A binder for this site on a 2Fe-2S iron-sulfur cluster binding domain-containing protein from Gloeobacterales faces a mixed chemical problem. Across several loops and a short helix, lysines, arginines and an aspartate lie among leucines, prolines and a tyrosine. The binder has to cover the greasy surfaces while leaving the charges with either water or a partner.

The target sequence: MTTYTIQLVLPAGTKEIQCESDEYILDAALKNRIKLPYSCKAGVCGTCTAHLEKGTVNQDEQEILDEDEIASGSVQLCVAYPTDNCVIRSHARV

The starting antibody Fv: VH: EVQLVESGGGLVQPGGSLRLSCAASGFTLSDYFMHWVRQAPGKGLEWVASIHAYVGYTSYADSVKGRFTISADTSKNTAYLQMNSLRAEDTAVYYCARGDFYFSGGIWVEVLLYWGQGTLVTVSS VL: DIQMTQSPSSLSASVGDRVTITCRASQSIIDYLAWYQQKPGKAPKLLIYSASSLLSGVPSRFSGSRSGTDFTLTISSLQPEDFATYYCQQSLDDDFTFGQGTKVEIK

Here is the predicted structure of the unmutated complex.
């Protein structure tokens, strides 16, 4: 199975979506009518950055996070594919 | 320069229909959350509907669900509000606005930074 | 549904006065609160976002604060151009809700 469960921790409450292993997490959320912070579409701003609390992602395409930020759980949702079930906190970072 | 220009307002009878347009320039409309906000004469602001055209996101206030439809034509860089089954209480100036996300205090908040001039809709028998 | 209750609905003040406007949310909205200024015949203009963050270009006489679900807009020394209607707006959820407005009039 290539579908993962993503729990999105939002300011108004937690929501759950399904995200394919070849689908960006931001796109999956927006398709499920969940508004996330969003500006560019290329992983070069910072607006789509969220905190990965559990799980793993592939974000090889991201260009603005340093290795300490990634190790601390920073993820650019606009260019991140899930590689496991995830818990992600949006609308906030640091 | 970011600009939003509403059009299509006018006088319409109750039960009638009207389509508003919000023409955008200076940015690609489909990349942003776009909003309609209305203001009845002498009254406060009321959010009506939102769209993100790239991903097909839409949302509506309870007061307009089932009667109003927000849409966009990306080739014309224009958002629309189709208003059906109009009522006297729908009389208002209708603004379109672009949503922007700003970061402060550890959070991202959506704000309505850019607004059009508004277009008046009058629903009267 | 999050309700925003503004007070007062109107006030009269003189140039140089300190003006305070309050907005109460029906539930916690954290800092997901903005303040807008609107002059007659014009669209609203953003002043403050995230409860207390001043938009670039807005005069420093404007400030915002939060205590729990109570939010305050303060104009420290009212200027002639500040006579307008002010609105708070929550953005915690997808359904924006505005306060009913506070009209600030010249005495």
């Amino acid at each position: 199975m290539t579908t993962y469960t993503i729990q999105l921790v939002l300011p108004a409450g937690t929501k759950e979506i399904q995200c394919e292993s070849d689908e960006y997490i931001l796109d999956a959320a927006l398709k499920n009518r969940i508004k996330l912070p969003y500006s560019c579409k290329a992983g070069v701003c910072g607006t789509c950055t969220a905190h990965l609390e559990k799980g793993t992602v592939n974000q090889d395409e991201q260009e603005i996070l340093d290795e300490d930020e990634i190790a601390s759980g920073s993820v650019q949702l606009c260019v991140a594919y899930p590689t496991d079930n995830c818990v992600i906190r949006s609308h906030a970072r640091v | 320069e970011v600009q939003l220009v509403e059009s299509g307002g006018g006088l319409v009878q109750p039960g009638g229909s009207l389509r508003l347009s919000c023409a955008a320039s200076g940015f690609t409309l489909s990349d942003y959350f776009m909003h309609w906000v209305r203001q009845a004469p002498g009254k406060g602001l009321e959010w009506v509907a939102s769209i993100h055209a790239y991903v097909g996101y839409t949302s509506y206030a309870d007061s307009v669900k089932g009667r109003f439809t927000i849409s966009a034509d990306t080739s014309k860089n224009t958002a629309y509000l189709q208003m059906n089954s109009l009522r006297a209480e729908d009389t208002a100036v209708y603004y379109c606005a672009r949503g922007d996300f700003y970061f402060s205090g550890g959070i991202w908040v959506e704000v309505l930074l850019y607004w059009g001039q508004g277009t008046l809709v009058t629903v009267s028998s | 549904d999050i309700q925003m209750t503004q007070s007062p609905s109107s006030l009269s003040a003189s140039v140089g006065d300190r003006v305070t406007i309050t907005c109460r949310a029906s539930q916690s909205i954290i800092d997901y609160l903005a303040w807008y200024q609107q002059k007659p015949g014009k669209a609203p203009k953003l002043l403050i976002y995230s409860a207390s963050s001043l938009l670039s270009g807005v005069p420093s006489r404007f400030s915002g604060s939060r205590s729990g679900t109570d939010f305050t807009l303060t104009i420290s020394s009212l200027q002639p151009e500040d006579f307008a209607t002010y609105y708070c707006q929550q953005s915690l959820d997808d359904d924006f809700t505005f306060g009913q407005g506070t009209k600030v009039e010249i005495k």

All structures here were modeled, so every effect on binding is a prediction, not a measurement. Residues are numbered sequentially along each chain, not by an antibody scheme.

In the starting design, heavy-chain Asp31 and Glu110 formed salt bridges with target Lys41 and Lys35, respectively. CDR-H2 lay against target Leu30, Arg33 and Tyr38, CDR-H3 reached target Pro37 and His91, and the light chain covered target Pro11 and Ala12. Each candidate was built on the best design so far, the current lead.

The first candidate combined heavy-chain Phe33Asp and His52Met, and the predicted effect on binding was neutral. In CDR-H1, Asp33 traded the phenylalanine's packing against target Leu30 and Lys35 for a salt bridge to that lysine. In CDR-H2, Met52 kept the histidine's contact with target Tyr38 and spread onto Leu30 and Lys35, perhaps making up for the missing ring. The starting design remained the current lead.

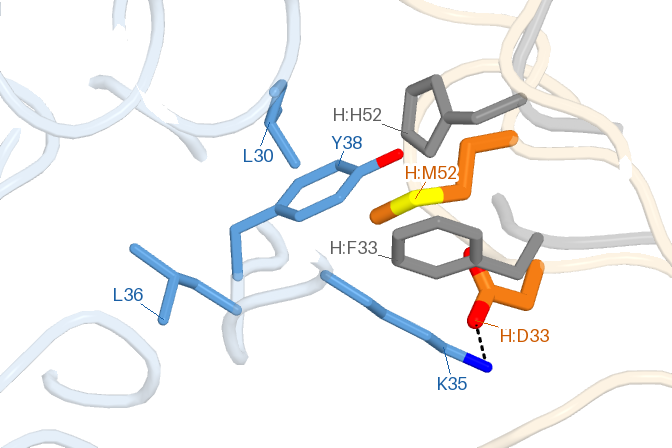
Heavy-chain His52Met and Phe33Asp beside target Leu30, Lys35 and Tyr38, with old side chains in gray, new ones in orange and target residues in blue. The close-ups each come from a single predicted structure, whose polar contacts are dashed; a bond that most other predictions lack is treated as absent in the text.

With heavy-chain His52Asn and Phe103Tyr, the antibody was predicted to bind more avidly. Asn52 still rested against target Tyr38 and added a hydrogen bond to it, while nearby heavy-chain Tyr54 gained one to target Asp27. In CDR-H3, Tyr103 lay against target Arg93 as the phenylalanine had. The new polar contacts may have helped, but neither change was tested alone. Both were carried forward.

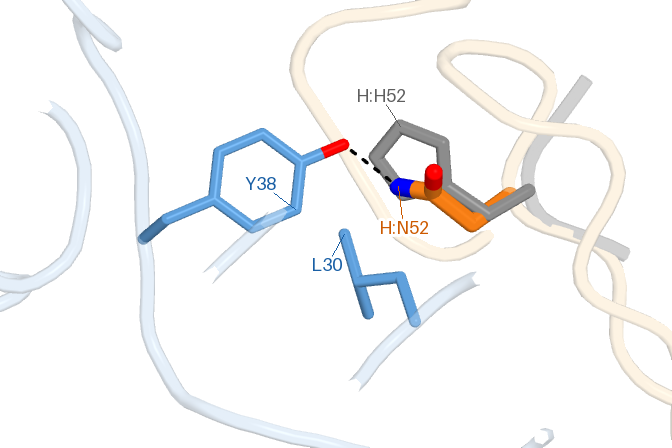
Heavy-chain His52Asn with target Leu30 and Tyr38.

Following heavy-chain Trp108Leu and light-chain Leu92Phe, the target was expected to be bound less well than by the current lead. In CDR-H3, Leu108 preserved the backbone hydrogen bond to target His91 and the contact with Pro37, but fell short of Gly46 and Thr47, which the broad indole had covered. Light-chain Phe92 met the same target Pro11 and Ala12 as before. Lost coverage was a plausible cause, and the pair was dropped.

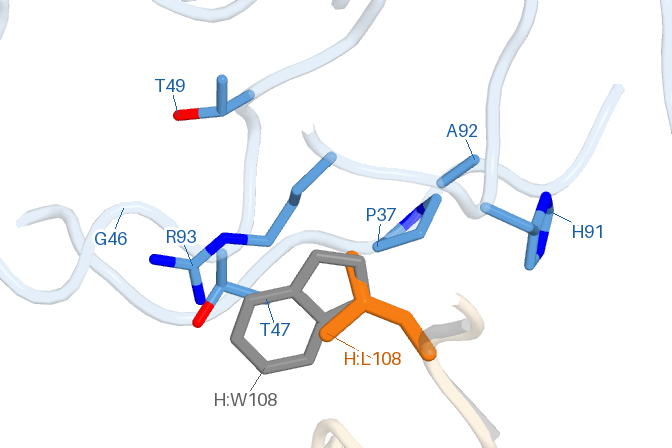
Heavy-chain Trp108Leu with target Pro37, Gly46, Thr47 and His91.

The computed effect of heavy-chain Val55His and Tyr103Arg was strongly negative. In CDR-H2, Val55 had sat against target Leu30 and Lys31. His55 left Lys31 and hydrogen-bonded to target Asp27, while heavy-chain Tyr54 lost its hold on Asp27 and Leu30. Arg103 gave up target Arg93, possibly through charge repulsion, and only grazed target Val94. Either change could have done the damage, and neither was kept.

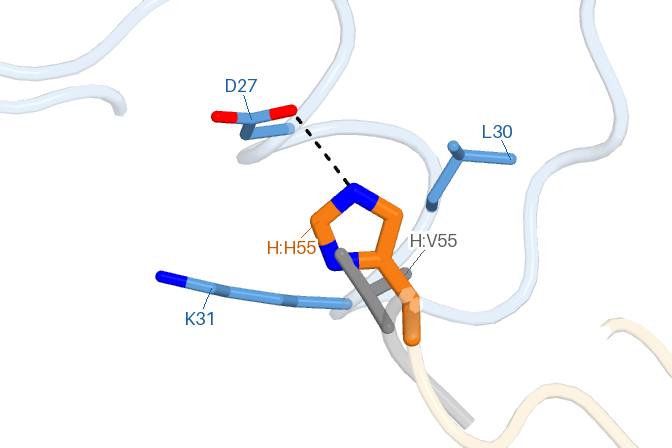
Heavy-chain Val55His with target Asp27, Leu30 and Lys31.

With heavy-chain Asn52Asp alone, the antibody was predicted to bind far more avidly. The aspartate packed against and hydrogen-bonded to target Tyr38, just as the asparagine had. Elsewhere, a backbone hydrogen bond from heavy-chain Ser30 moved from target Tyr38 to Lys41, and heavy-chain Tyr103 gained a bond to the backbone of target Arg93. Since aspartate and asparagine are nearly the same shape, a reasonable inference is that negative charge suited this lysine-rich surface, even without a direct salt bridge. This candidate became the current lead.

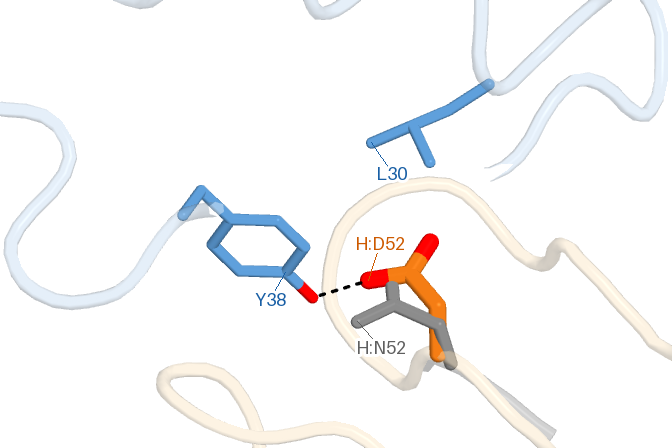
Heavy-chain Asn52Asp with target Leu30 and Tyr38.

After heavy-chain Thr58Lys, the target was expected to be bound about as well as by the current lead. The CDR-H2 threonine had hydrogen-bonded to target Arg33, whereas the lysine found no lasting partner, which suggested that this bond contributed little. Thr58 stayed.

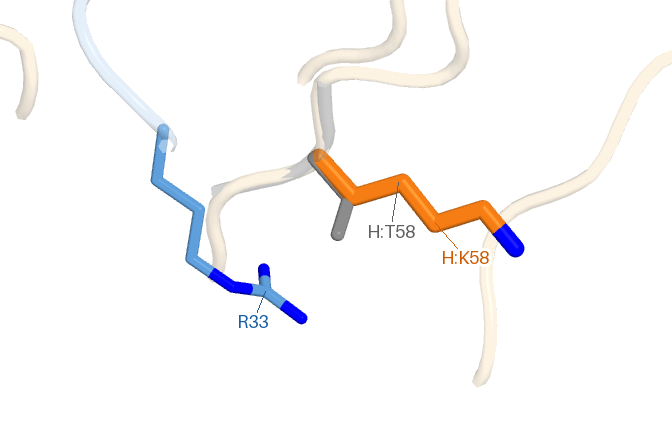
Heavy-chain Thr58Lys with target Arg33.

Heavy-chain His35Pro had a negative effect on predicted binding. The CDR-H1 histidine had only brushed target Lys35, and the proline made no stable contact. Farther away, heavy-chain Thr58 and Tyr103 lost their hydrogen bonds to the target. Proline restricts the backbone and lacks an amide hydrogen, so it may have disturbed the support for the binding loops. It was not kept.

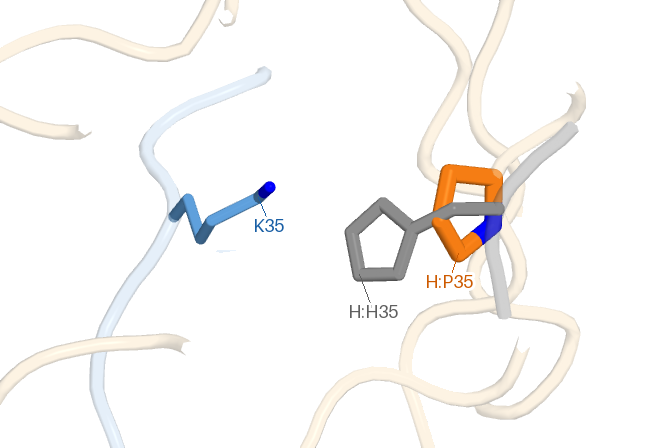
Heavy-chain His35Pro with target Lys35.

With heavy-chain Ser30Met and Asp31Met, both in CDR-H1, the modeled antibody bound less avidly. Met30 retained the backbone hydrogen bond to target Lys41. Met31 settled against target Cys40, giving up the aspartate's contact with Ser39 and its salt bridge to Lys41. Losing that charge pair was a likely cost, though the changes were not separated. The current lead stood.

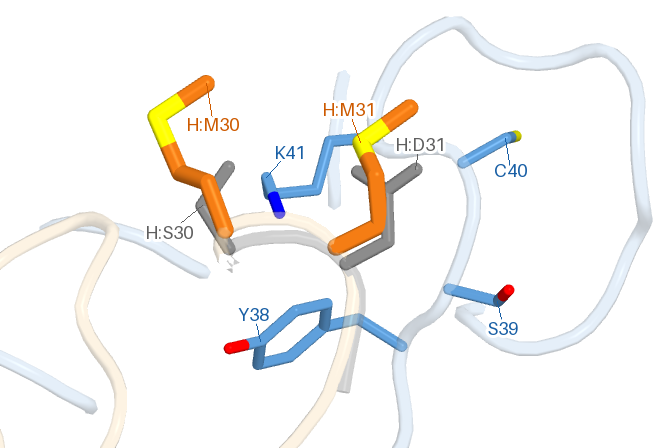
Heavy-chain Ser30Met and Asp31Met with target Tyr38, Ser39, Cys40 and Lys41.

Following heavy-chain Tyr57Phe and Phe101Met, the target was predicted to be bound far less well than by the current lead. In CDR-H2, Phe57 kept target Arg33 and Lys35 and added Ile34. In CDR-H3, Met101 touched target Pro37 and Thr47 as the ring had. These local contacts did not explain so large a drop, although heavy-chain Tyr103 and Trp108 lost hydrogen bonds to the target backbone at Arg93 and Thr49. Both changes were discarded.

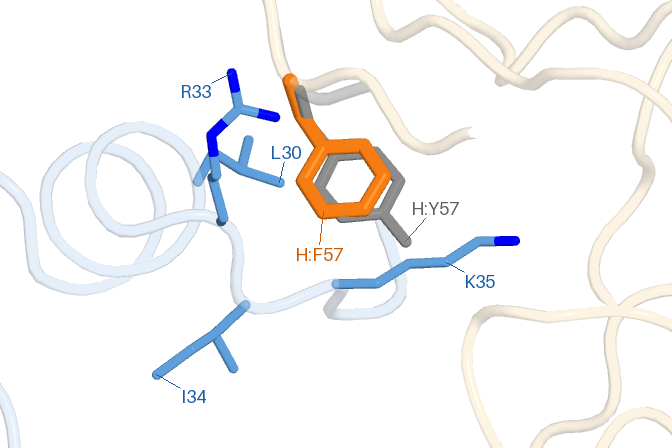
Heavy-chain Tyr57Phe with target Arg33, Ile34 and Lys35.

The predicted effect of heavy-chain Tyr54Asn was strongly negative. This CDR-H2 tyrosine had hydrogen-bonded to target Asp27 while lying against Leu30, Tyr38 and Lys41, and the short asparagine scarcely reached Lys41. That lysine also switched its salt bridge from heavy-chain Asp31 to Asp52. A large ring with a polar tip apparently spanned the helix and neighboring loop in a way that an amide could not. Tyr54 was retained.

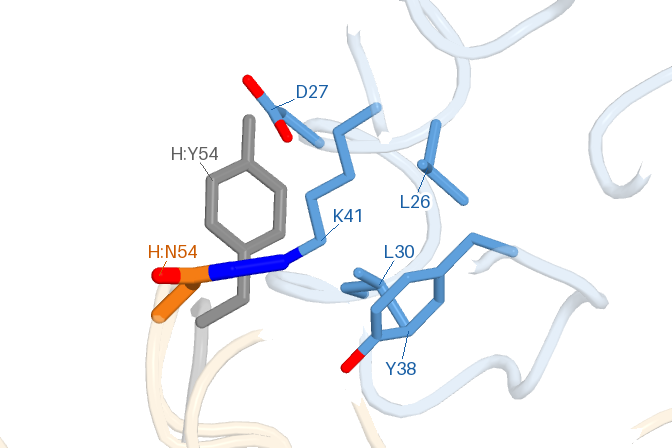
Heavy-chain Tyr54Asn with target Asp27, Leu30, Tyr38 and Lys41.

With heavy-chain Tyr32Val and Tyr54Gly, the antibody was expected to bind much less avidly. In CDR-H1, Val32 made a backbone hydrogen bond to target Tyr38, which the old side chain had only skimmed. Gly54, however, lost the tyrosine's packing and its bond to target Asp27, leaving a faint touch on Lys41. The resemblance to the asparagine result pointed to the missing ring at position 54. Neither change went forward.

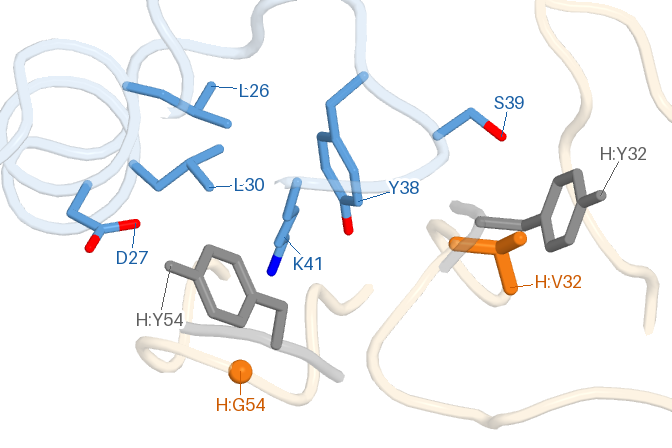
Heavy-chain Tyr32Val and Tyr54Gly with target Asp27, Leu30, Tyr38, Ser39 and Lys41.

After heavy-chain Tyr57Leu and Phe101His, the target was predicted to be held less well than by the current lead. Leu57 still met target Arg33 and Lys35, and His101 still met target Pro37 and Thr47, so the direct contacts offered little explanation. Nearby, heavy-chain Val55 slipped off target Lys31, and heavy-chain Thr58 lost its bond to target Arg33. The pair was set aside.

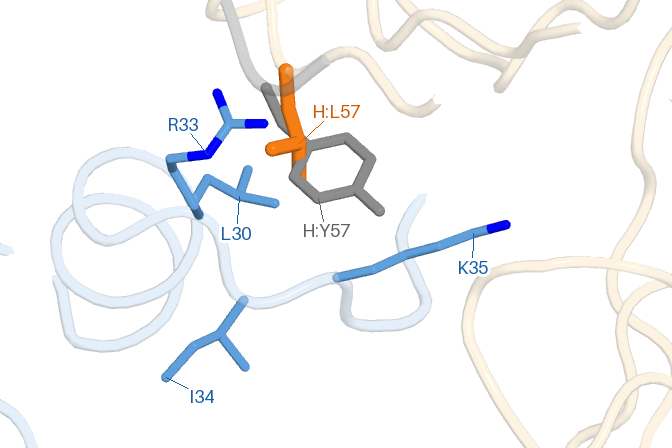
Heavy-chain Tyr57Leu with target Arg33, Ile34 and Lys35.

Together, heavy-chain Thr58Tyr and Phe101Trp had a positive effect on computed binding. Tyr58 kept a hydrogen bond to target Arg33 and also packed against it. Trp101 held the phenylalanine's contacts with target Pro37 and Thr47 while extending to Lys35, Leu36 and His91. Both larger side chains covered more of the target, so either or both could have supplied the gain. This candidate became the current lead.

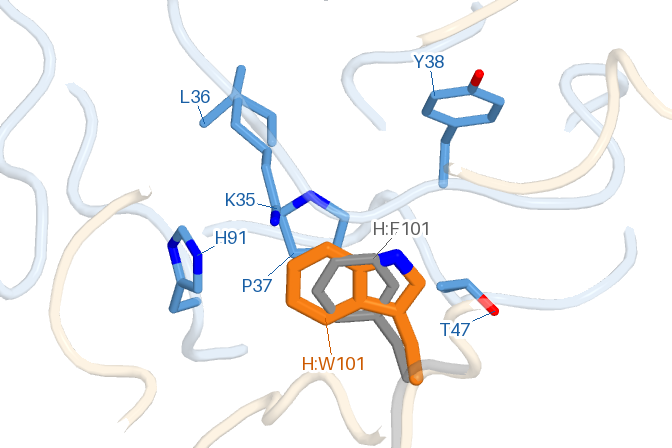
Heavy-chain Phe101Trp with target Lys35, Leu36, Pro37, Thr47 and His91.

With light-chain Phe96Thr, the antibody was expected to bind much as before. The CDR-L3 phenylalanine had made only glancing contact with target Lys35, and the threonine made none that persisted. There seemed to be little at stake here, and Phe96 stayed.

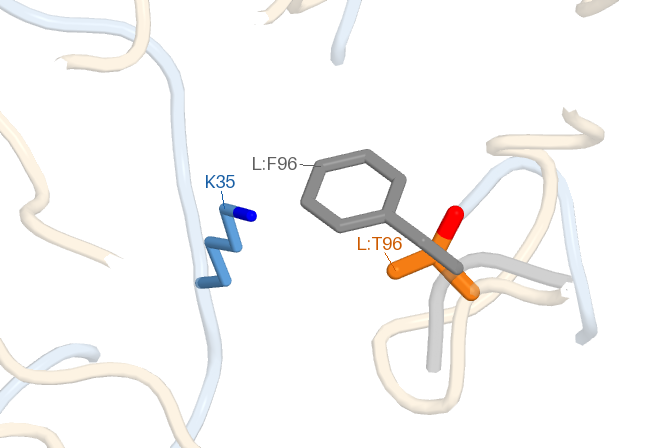
Light-chain Phe96Thr with target Lys35.

Following heavy-chain Asp52Trp, the predicted hold on the target was far weaker than the current lead's. Tryptophan kept both the packing and the hydrogen bond with target Tyr38 but lost Leu30. Heavy-chain Tyr54 also came away from target Leu30 and Tyr38, and heavy-chain Val55 from target Asp27. Besides removing a charge, the bulky indole probably crowded its neighbors. Asp52 remained.

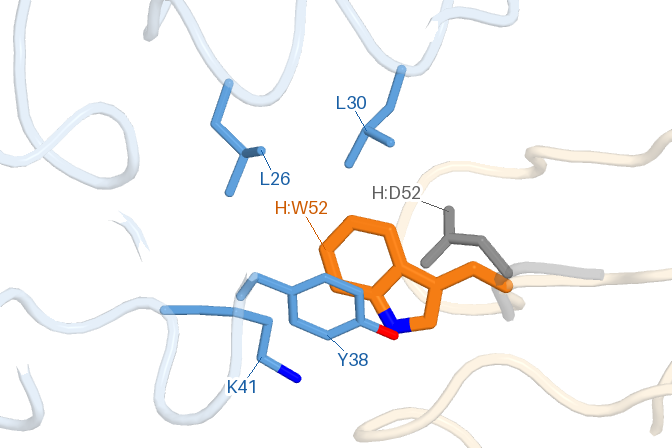
Heavy-chain Asp52Trp with target Leu26, Leu30, Tyr38 and Lys41.

The modeled effect of heavy-chain Asp52Leu and Trp101Phe was strongly negative. Leu52 still lay against target Leu30 and Tyr38, but offered neither the charge nor the hydrogen bond to Tyr38. Phe101 kept target Lys35, Leu36 and Pro37 while losing Thr47 and His91. Both losses may have mattered, and the current lead was unchanged.

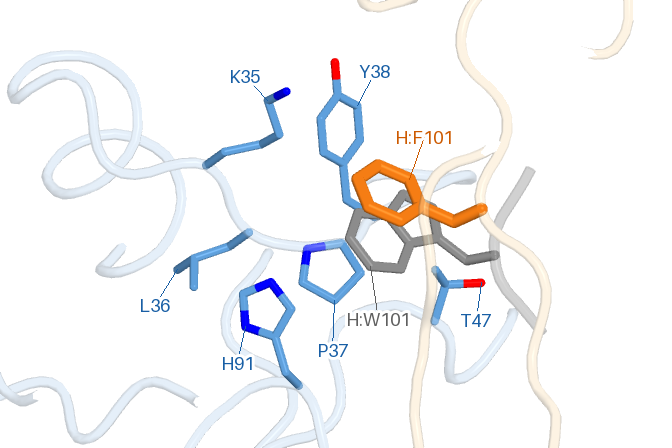
Heavy-chain Trp101Phe with target Lys35, Leu36, Pro37, Thr47 and His91.

With light-chain Tyr32Ser, the antibody was predicted to bind far less avidly. The CDR-L1 tyrosine had rested on target Pro11, whereas serine made no lasting contact. Heavy-chain Trp108 also lost its hydrogen bond to the backbone of target Thr49. Aromatic rings pack well against proline, and this one may also have helped to position CDR-H3. The tyrosine was kept.

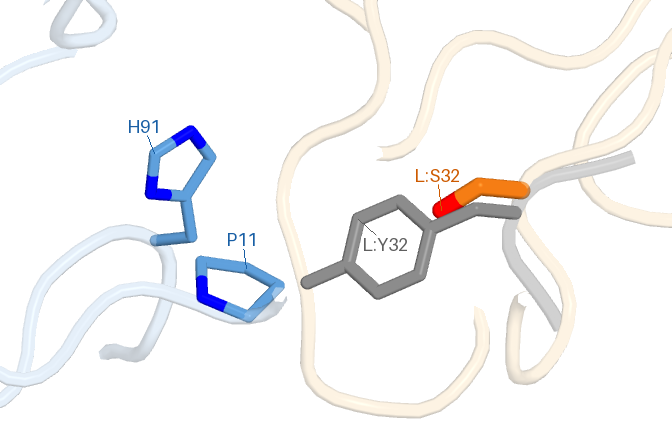
Light-chain Tyr32Ser with target Pro11 and His91.

The best design overall carried heavy-chain His52Asp, Thr58Tyr, Phe101Trp and Phe103Tyr, with the light chain unchanged. It was predicted to bind far better than the starting antibody, and its interface was modeled with confidence.

Its sequence: VH: EVQLVESGGGLVQPGGSLRLSCAASGFTLSDYFMHWVRQAPGKGLEWVASIDAYVGYYSYADSVKGRFTISADTSKNTAYLQMNSLRAEDTAVYYCARGDWYYSGGIWVEVLLYWGQGTLVTVSS VL: DIQMTQSPSSLSASVGDRVTITCRASQSIIDYLAWYQQKPGKAPKLLIYSASSLLSGVPSRFSGSRSGTDFTLTISSLQPEDFATYYCQQSLDDDFTFGQGTKVEIK

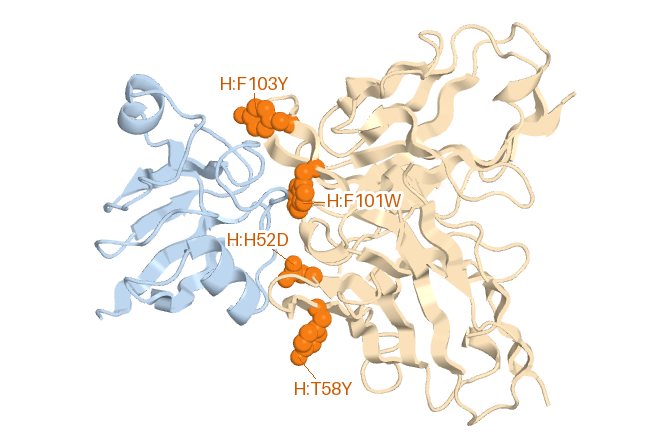
The whole final complex, with the target in pale blue, the binder in pale orange and side chains that differ from the start as orange spheres.

What the predictions favored most clearly was a small, acidic side chain at heavy-chain position 52, against target Leu30 and Tyr38. A hydrogen bond was not the whole story there, since asparagine and tryptophan both made one and fell well short of aspartate. Single changes also supported tyrosine at heavy-chain position 54, reaching from target Asp27 to Lys41, and at light-chain position 32, over target Pro11.

Paired changes gave less direct support for broad tryptophan rings at heavy-chain positions 101 and 108, around target Pro37, Thr47 and His91, and for heavy-chain tyrosines at 57, 58 and 103, alongside the target's arginines. The same kind of evidence favored a compact heavy-chain Val55 on the helix and an acidic heavy-chain Asp31 facing target Lys41.

The predictions argued against shrinking those aromatic side chains, removing the acids, or placing proline at heavy-chain position 35. Overall, they favored a binder that laid aromatic rings over this target's prolines and long basic side chains, with small acids placed near its lysines.